A nanobody against a DUF3108 domain-containing protein from Bacteroidota

Target sequence: MKWLIIPLLIFPFMLSAQKEIKLKRRYLAKYEGTVPAYSMGSALEVVDVEETPITVTIGKRFIYTTIGDRKLQGTYKVMFEADKYYLLDATMTGQMVNERILVYKRGKRIARDGMYPQPLADLKKTRRRK

Starting nanobody: QVQLQESGGGLVQPGGSLRLSCSASGSGFRYFNVGWYRQALGKQRELVANINSGGGTNYIDSVKGRFTISRDNAKNMVYLQMNSLKPEDTAVYFCNADLLSFVREGDEASYWGQGTQVTVSS

Predicted structure:
Amino acid sequence: MKWLIIPLLIFPFMLSAQKEIKLKRRYLAKYEGTVPAYSMGSALEVVDVEETPITVTIGKRFIYTTIGDRKLQGTYKVMFEADKYYLLDATMTGQMVNERILVYKRGKRIARDGMYPQPLADLKKTRRRK
Amino acid sequence: QVQLQESGGGLVQPGGSLRLSCSASGSGFRYFNVGWYRQALGKQRELVANINSGGGTNYIDSVKGRFTISRDNAKNMVYLQMNSLKPEDTAVYFCNADLLSFVREGDEASYWGQGTQVTVSS
Repeated sequence: MKWLIIPLLIFPFMLSAQKEIKLKRRYLAKYEGTVPAYSMGSALEVVDVEETPITVTIGKRFIYTTIGDRKLQGTYKVMFEADKYYLLDATMTGQMVNERILVYKRGKRIARDGMYPQPLADLKKTRRRK
Repeated sequence: QVQLQESGGGLVQPGGSLRLSCSASGSGFRYFNVGWYRQALGKQRELVANINSGGGTNYIDSVKGRFTISRDNAKNMVYLQMNSLKPEDTAVYFCNADLLSFVREGDEASYWGQGTQVTVSS
């Protein structure tokens, strides 16, 4: 009598189509605020970073961030939607760790949890020109 | 919207053990960072331990080696195993769930349970 060893199947979640959560059009906007001051570096060399202007522009699939003179771009995924917010996971070019962004459904605002050691930044939707 | 409910508190002798549970209802629990906080009578609420969504843990010095935080995302549970309990561990213990790296009081994405009493006395 031969025993048939059944290999452990890879969980099919990766093989099935998943319904993608879309960020509603009203939240696709430019947001602006500041990254609070912080310190970074080693015991031999501490670098103080001053409070710095930040913008985050959220498009359909793309996200554009400016921090001072630096420009970053990437893509994002809506991880889930709650009654009062969306959770976004942003993959930025050149960053090995993704950023978390909460898009609040009220108050025309977002919160960006950036790459360590950057502190959390609160941003408000920009007003239209005029 | 997440609702949190703590359980497992009680009265225990010094040197004893308790296991606190934090049960979450609602969606998206696996994305939350979860922390245990405690508040002794007449004192400010303080962090005890936290576990991020990726499973990384952190503890305050006074509980290191005695307390262990863990999570079970399949059951929407976070646990605090408390060993070698001391009278100074007496407090109401709260769990918090937050989507960001910083707990912000009153934020729509930050949720608190009602608390469970732990009393360590002979």

The site lay mainly on the target's strands, where M79, F80, Y85, L87, L102 and Y104 offered nonpolar and aromatic surface. Loop residue L120 extended that surface, and K84, R100, R109, D113 and D122 supplied charges. The starting binder made most of its contacts through CDR3, with additions from Y31 in CDR1, S53 in CDR2 and framework Q1. Residues are numbered sequentially along each chain, not by an antibody scheme. All structures and binding outcomes here were computational predictions, and none came from an assay.

1. With S53Y+L99M+F102L introduced alongside E108P, binding was predicted to improve. In CDR2, Y53 lay against target R100, replacing serine's hydrogen bond. In CDR3, M99 kept leucine's backbone hydrogen bond to target R100 and reached target F80 in place of L87. Binder L102 only grazed target L120, and P108 stayed against target K84 and Y104 without the glutamate's salt bridge to R109. Flexible methionine may have suited the aromatic surface and proline may have stiffened the loop, but their shares could not be separated. This candidate became the working design.

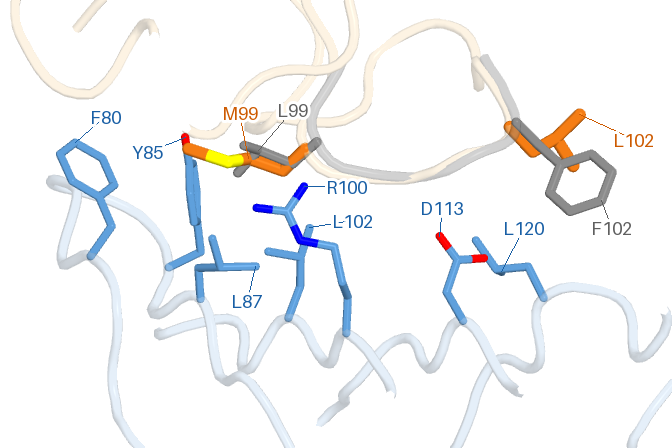
L99M and F102L near target F80, Y85, R100 and L120, with old side chains gray, new ones orange and target residues blue. Here and below, any dashes link polar atoms that lie close in one sampled model; some don't hold up in repeat predictions, and the text doesn't count them.

2. The G28W+Y111N candidate was compared with the working design, and its predicted binding was far worse. Tryptophan in CDR1 rested on target F80, which glycine had hardly reached. Asparagine in CDR3, however, lost tyrosine's hydrogen bond to target Y85, and binder Y31 lost one to the backbone of target M79. The added aromatic contact apparently did not make up for these losses.

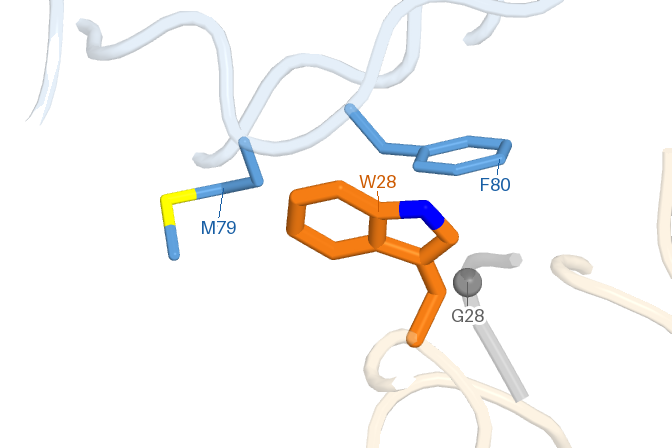
G28W beside target M79 and F80.

3. Carrying S27G+D98S, the binder was expected to bind more readily. Position 27 in CDR1 still only brushed target F80, and position 98 in CDR3 had no stable contact in either form. Elsewhere, binder Y111 gained packing against target Y85, while Y31 lost its hydrogen bond to the target M79 backbone. Any benefit was probably indirect, perhaps through loop shape. Both substitutions were carried forward.

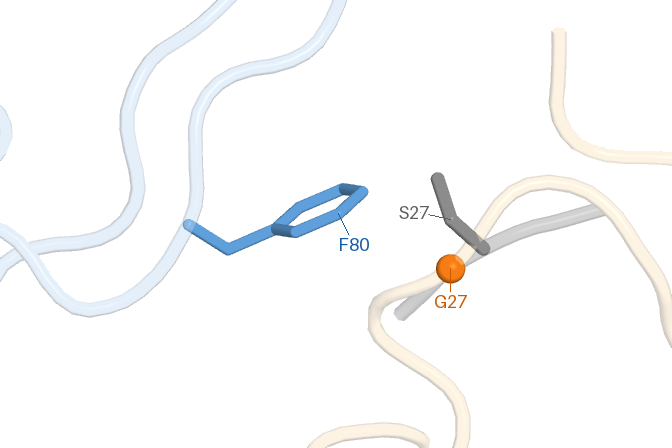
S27G beside target F80.

4. The modeled complex suggested that Y31V+Y53D loosened binding. Valine in CDR1 kept the contacts with target M79 and L87 and the backbone hydrogen bond to R100, but fell short of F80. Aspartate in CDR2 replaced packing on target R100 with a salt bridge. A charge pair must repay the cost of shedding water, and this one may have been worth less than the aromatic surface removed.

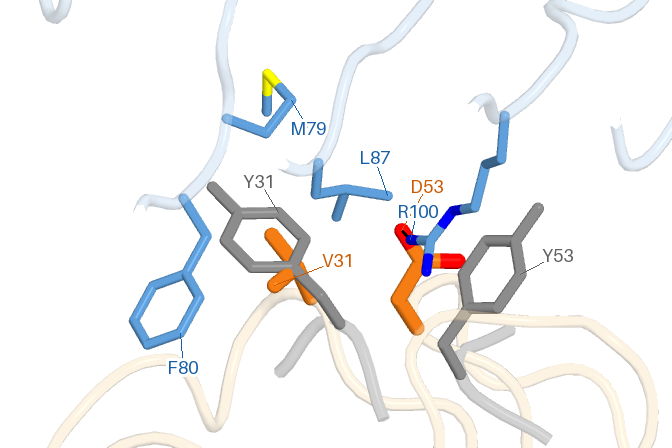
Y31V and Y53D with target M79, F80, L87 and R100.

5. With G28W+F32T introduced into CDR1, binding was predicted to weaken. Tryptophan again lay on target F80, while threonine lost phenylalanine's faint touch on target Y85. These contacts did not explain the decline. Binder F32 may have supported the loop, or the loop may have needed glycine's flexibility at 28.

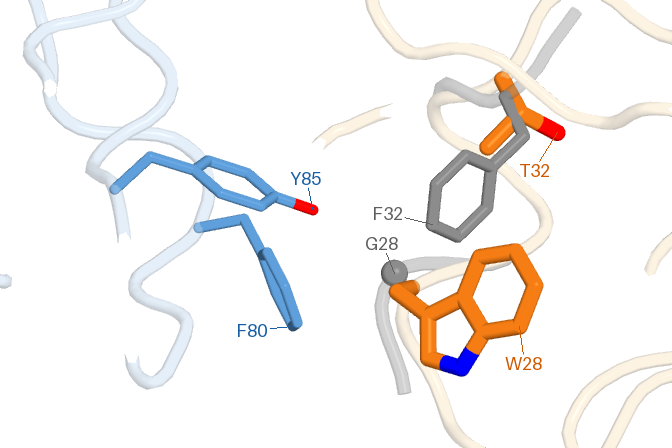
G28W and F32T with target F80 and Y85.

6. The S101R+D107E+A109V+Y111M candidate was judged far worse in predicted binding, and it could not be placed reliably on the target. In the working design, these CDR3 positions had held target D113 through S101, Y104 through D107, Y85 and L102 through A109, and Y85 through Y111. Arginine might have seemed a natural partner for target D113, but with so much altered and no dependable structure, no single cause could be assigned.

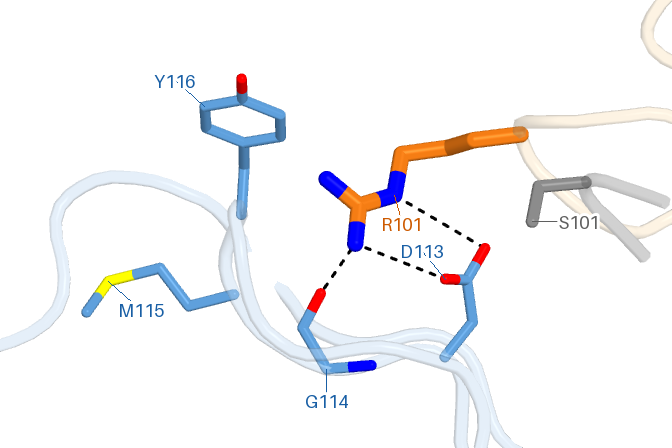
S101R near target D113, G114, M115 and Y116.

7. Bearing R104W+Y111V, the binder was expected to bind much less readily. Arginine in CDR3 had formed a salt bridge with target D122 and a hydrogen bond with target Y104, despite the nearby positive charge of R109. Tryptophan lay against target L120 and D122 but made neither bond. Valine lost all steady contact with target Y85, and binder Q1 gained packing on target D83. The loss of specific polar pairings at both substituted positions was a likely cause.

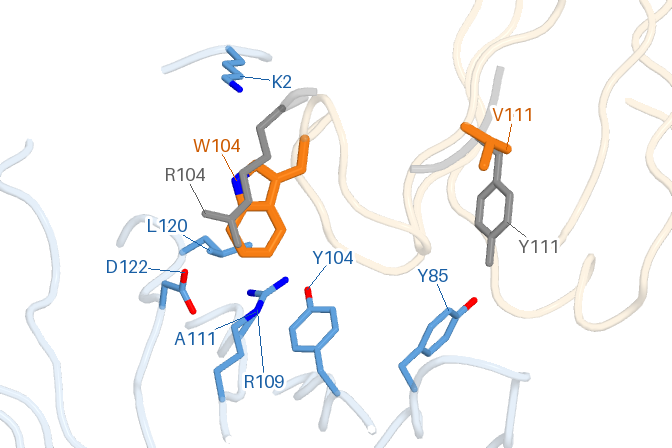
R104W and Y111V with target Y85, Y104, R109, L120 and D122.

8. The model suggested that V34F+S101A tightened binding. Position 34 in CDR1 had no lasting target contact before or after. Alanine in CDR3 gave up serine's side-chain hydrogen bond to target D113 but kept the backbone one, so the hydroxyl appeared dispensable. The contacts did not account for the gain, although phenylalanine might have improved packing within the nanobody. This candidate became the working design.

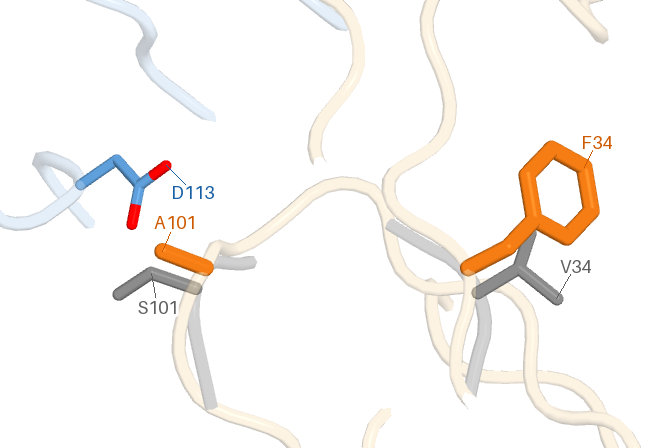
S101A and V34F, shown with target D113.

9. With M99Y+L100I introduced into CDR3, binding was predicted to weaken greatly, and no trustworthy complex emerged. Binder M99 had by then been touching target F80, Y85, L87 and L102, while binder L100 lay against target L102, D113 and L120. A rigid ring at 99, or branching next to the backbone at 100, may have spoiled a close fit even though both side chains remained largely nonpolar.

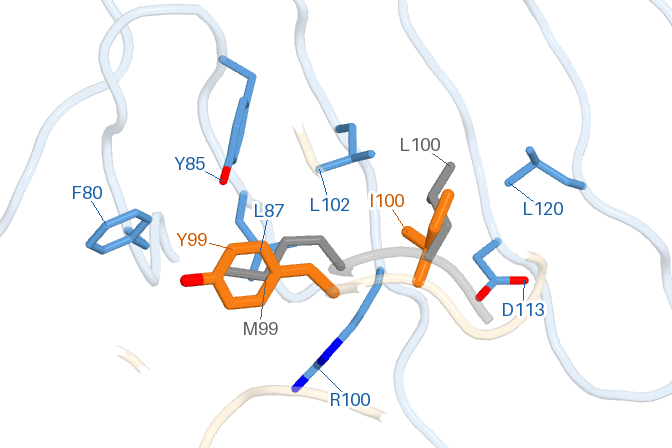
M99Y and L100I with target F80, Y85, L87, L102 and L120.

10. The N33D+M99D candidate was rated far worse in predicted binding, again without a reliable placement. Binder N33 in CDR1 had only skimmed target R100. Although that arginine offered a complementary charge, aspartate at 99 would have put a carboxylate against the nonpolar surface that methionine had covered, a plausible penalty.

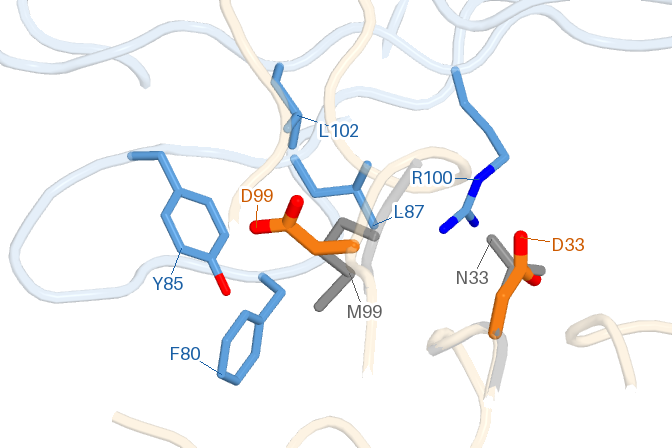
M99D and N33D laid onto the earlier design's pose, with target F80, Y85, L87, R100 and L102.

11. Given Y31W+Y53V, the binder was expected to bind about as before. Tryptophan retained the contacts with target M79, L87 and R100, and exchanged packing on F80 for a hydrogen bond to the M79 backbone. Valine scarcely reached target R100. The effects may have been small or may have canceled, and the working design was kept.

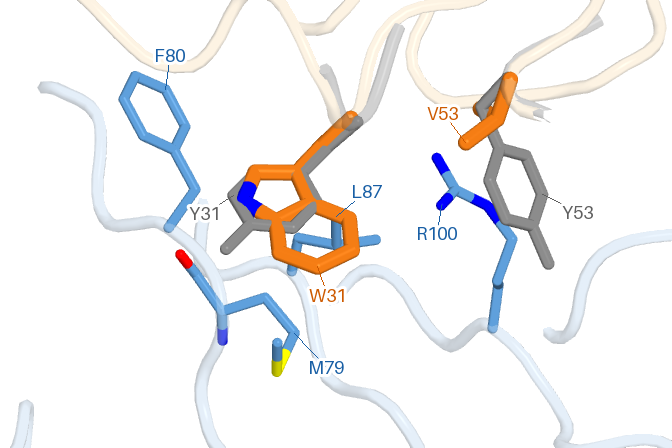
Y31W and Y53V with target M79, F80, L87 and R100.

12. The modeled complex suggested that P108E+A109F loosened binding greatly. Glutamate touched target K84 but not Y104, and did not recover its original salt bridge to R109. Phenylalanine added target Y104 to alanine's contacts with Y85 and L102. Meanwhile binder L100 lost contact with target D113, and binder R104 with target L120. The larger ring or the loss of proline may have shifted CDR3.

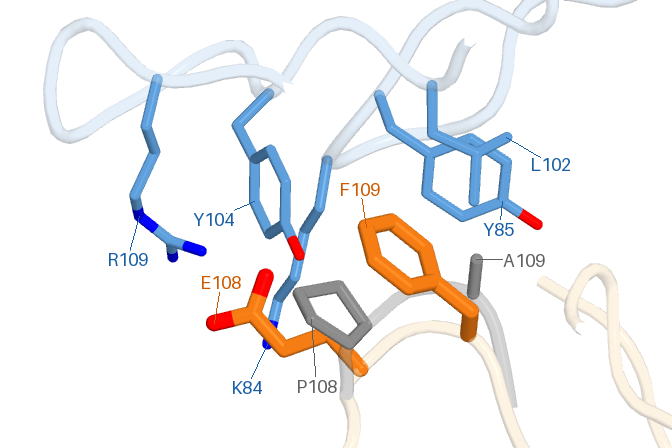
A109F and P108E with target K84, Y85, L102, Y104 and R109.

13. With G27S+Y31W+R104K+P108V introduced, binding was predicted to weaken greatly. Serine rested on target F80, and tryptophan and valine preserved their predecessors' contacts. Lysine kept the salt bridge to target D122 but lost the hydrogen bond to target Y104. Binder M99 also lost packing on target L87, and Y111 on target Y85. Positive charge at 104 was thus not enough in this combination, and several small disturbances may have added up.

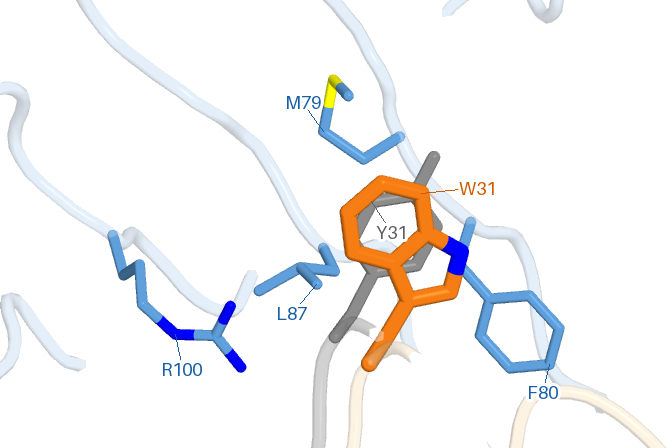
Y31W with target M79, F80, L87 and R100.

14. The Y31K+L100R candidate was judged far worse in predicted binding, and its position on the target was uncertain. Binder Y31 had covered target M79, F80 and L87, and binder L100 had covered target L102, D113 and L120. Both substitutions brought positive charge to largely nonpolar patches on an already basic site, which probably disfavored the complex.

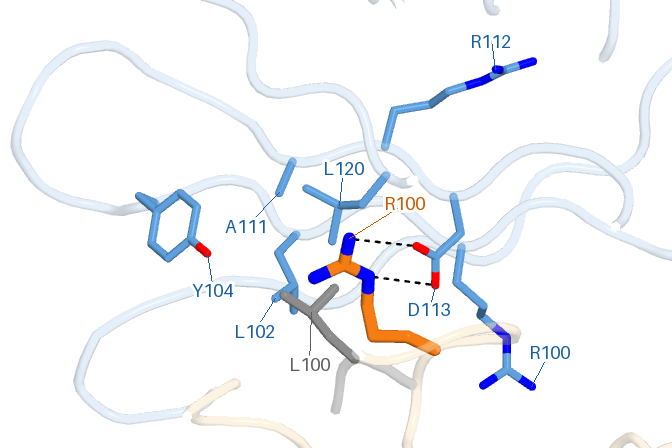
L100R near target R100, L102, D113 and L120.

15. Carrying G28F+A109F, the binder was expected to bind much less readily, and no dependable arrangement was found. Glycine had sat at the edge of target F80, and alanine against target Y85 and L102. Both candidates with phenylalanine at 109 had now fared poorly, as had each with a ring at 28. Crowding was a reasonable inference, though neither position was varied alone.

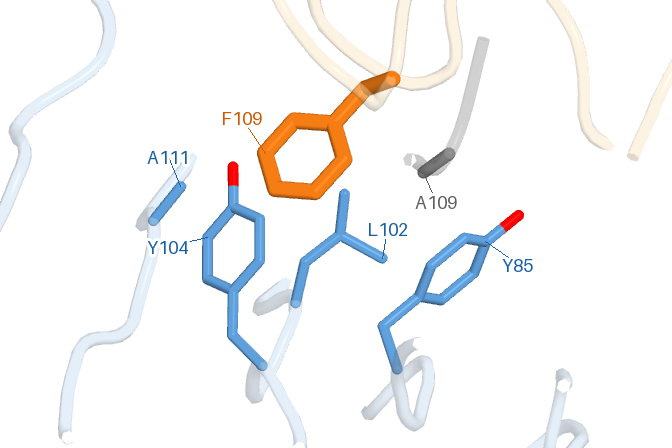
A109F with target Y85, L102, Y104 and A111.

16. The model suggested that L100R+R104N loosened binding. Asparagine made no steady contact, and the new arginine took over the old one's role, bonding with target Y104 and D122 and lying against L120. Leucine's contacts with target L102 and D113 were lost. The target's polar pair could apparently be reached from either CDR3 position, but here at the expense of nonpolar packing.

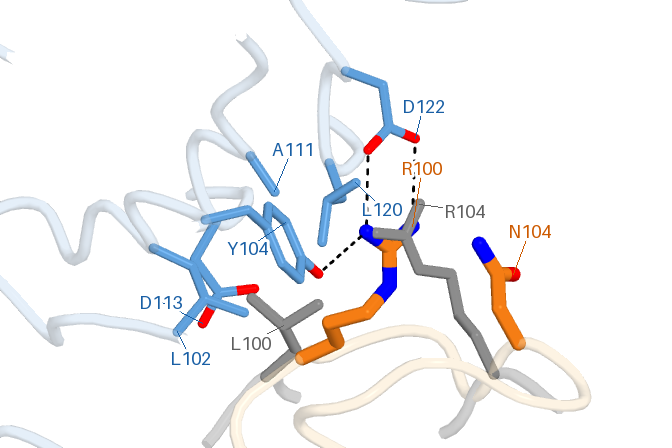
L100R and R104N with target L102, Y104, D113, L120 and D122.

Candidate 8 was the best design overall, combining S27G+V34F+S53Y+D98S+L99M+S101A+F102L+E108P. Its interface was modeled with confidence, and its predicted binding was far better than that of the starting nanobody.

Final sequence: QVQLQESGGGLVQPGGSLRLSCSASGGGFRYFNFGWYRQALGKQRELVANINYGGGTNYIDSVKGRFTISRDNAKNMVYLQMNSLKPEDTAVYFCNASMLALVREGDPASYWGQGTQVTVSS

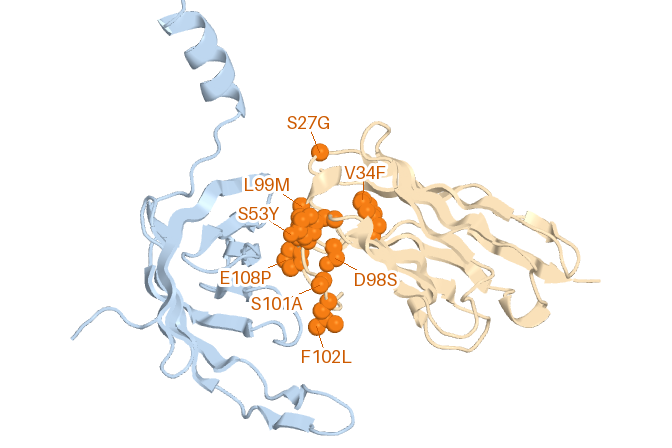
The whole final complex, with the target pale blue, the binder pale orange and side chains that differ from the start as orange spheres.

Because substitutions always came in groups, the preferences at individual positions remained inferences. The predictions favored a nonpolar center, with methionine at binder position 99 against target F80, Y85, L87 and L102, and leucine at 100 against target L102 and L120. An aromatic residue at binder 31 covered target M79 and L87, and tyrosine at 53 lay on target R100, though it appeared replaceable. Backbone hydrogen bonds ran from binder 31 and 99 to target R100, and from binder 101, where alanine sufficed, to target D113.

Around that center, the predictions favored arginine at binder 104 for target D122 and Y104, aspartate at 107 for target Y104, and proline at 108 against target K84 and Y104. Target Y85 was best served by a small residue at binder 109 and tyrosine at 111. The predictions argued against charges at binder 31, 99 and 100, bulky rings at 28, 99 and 109, and the loss of R104 or Y111.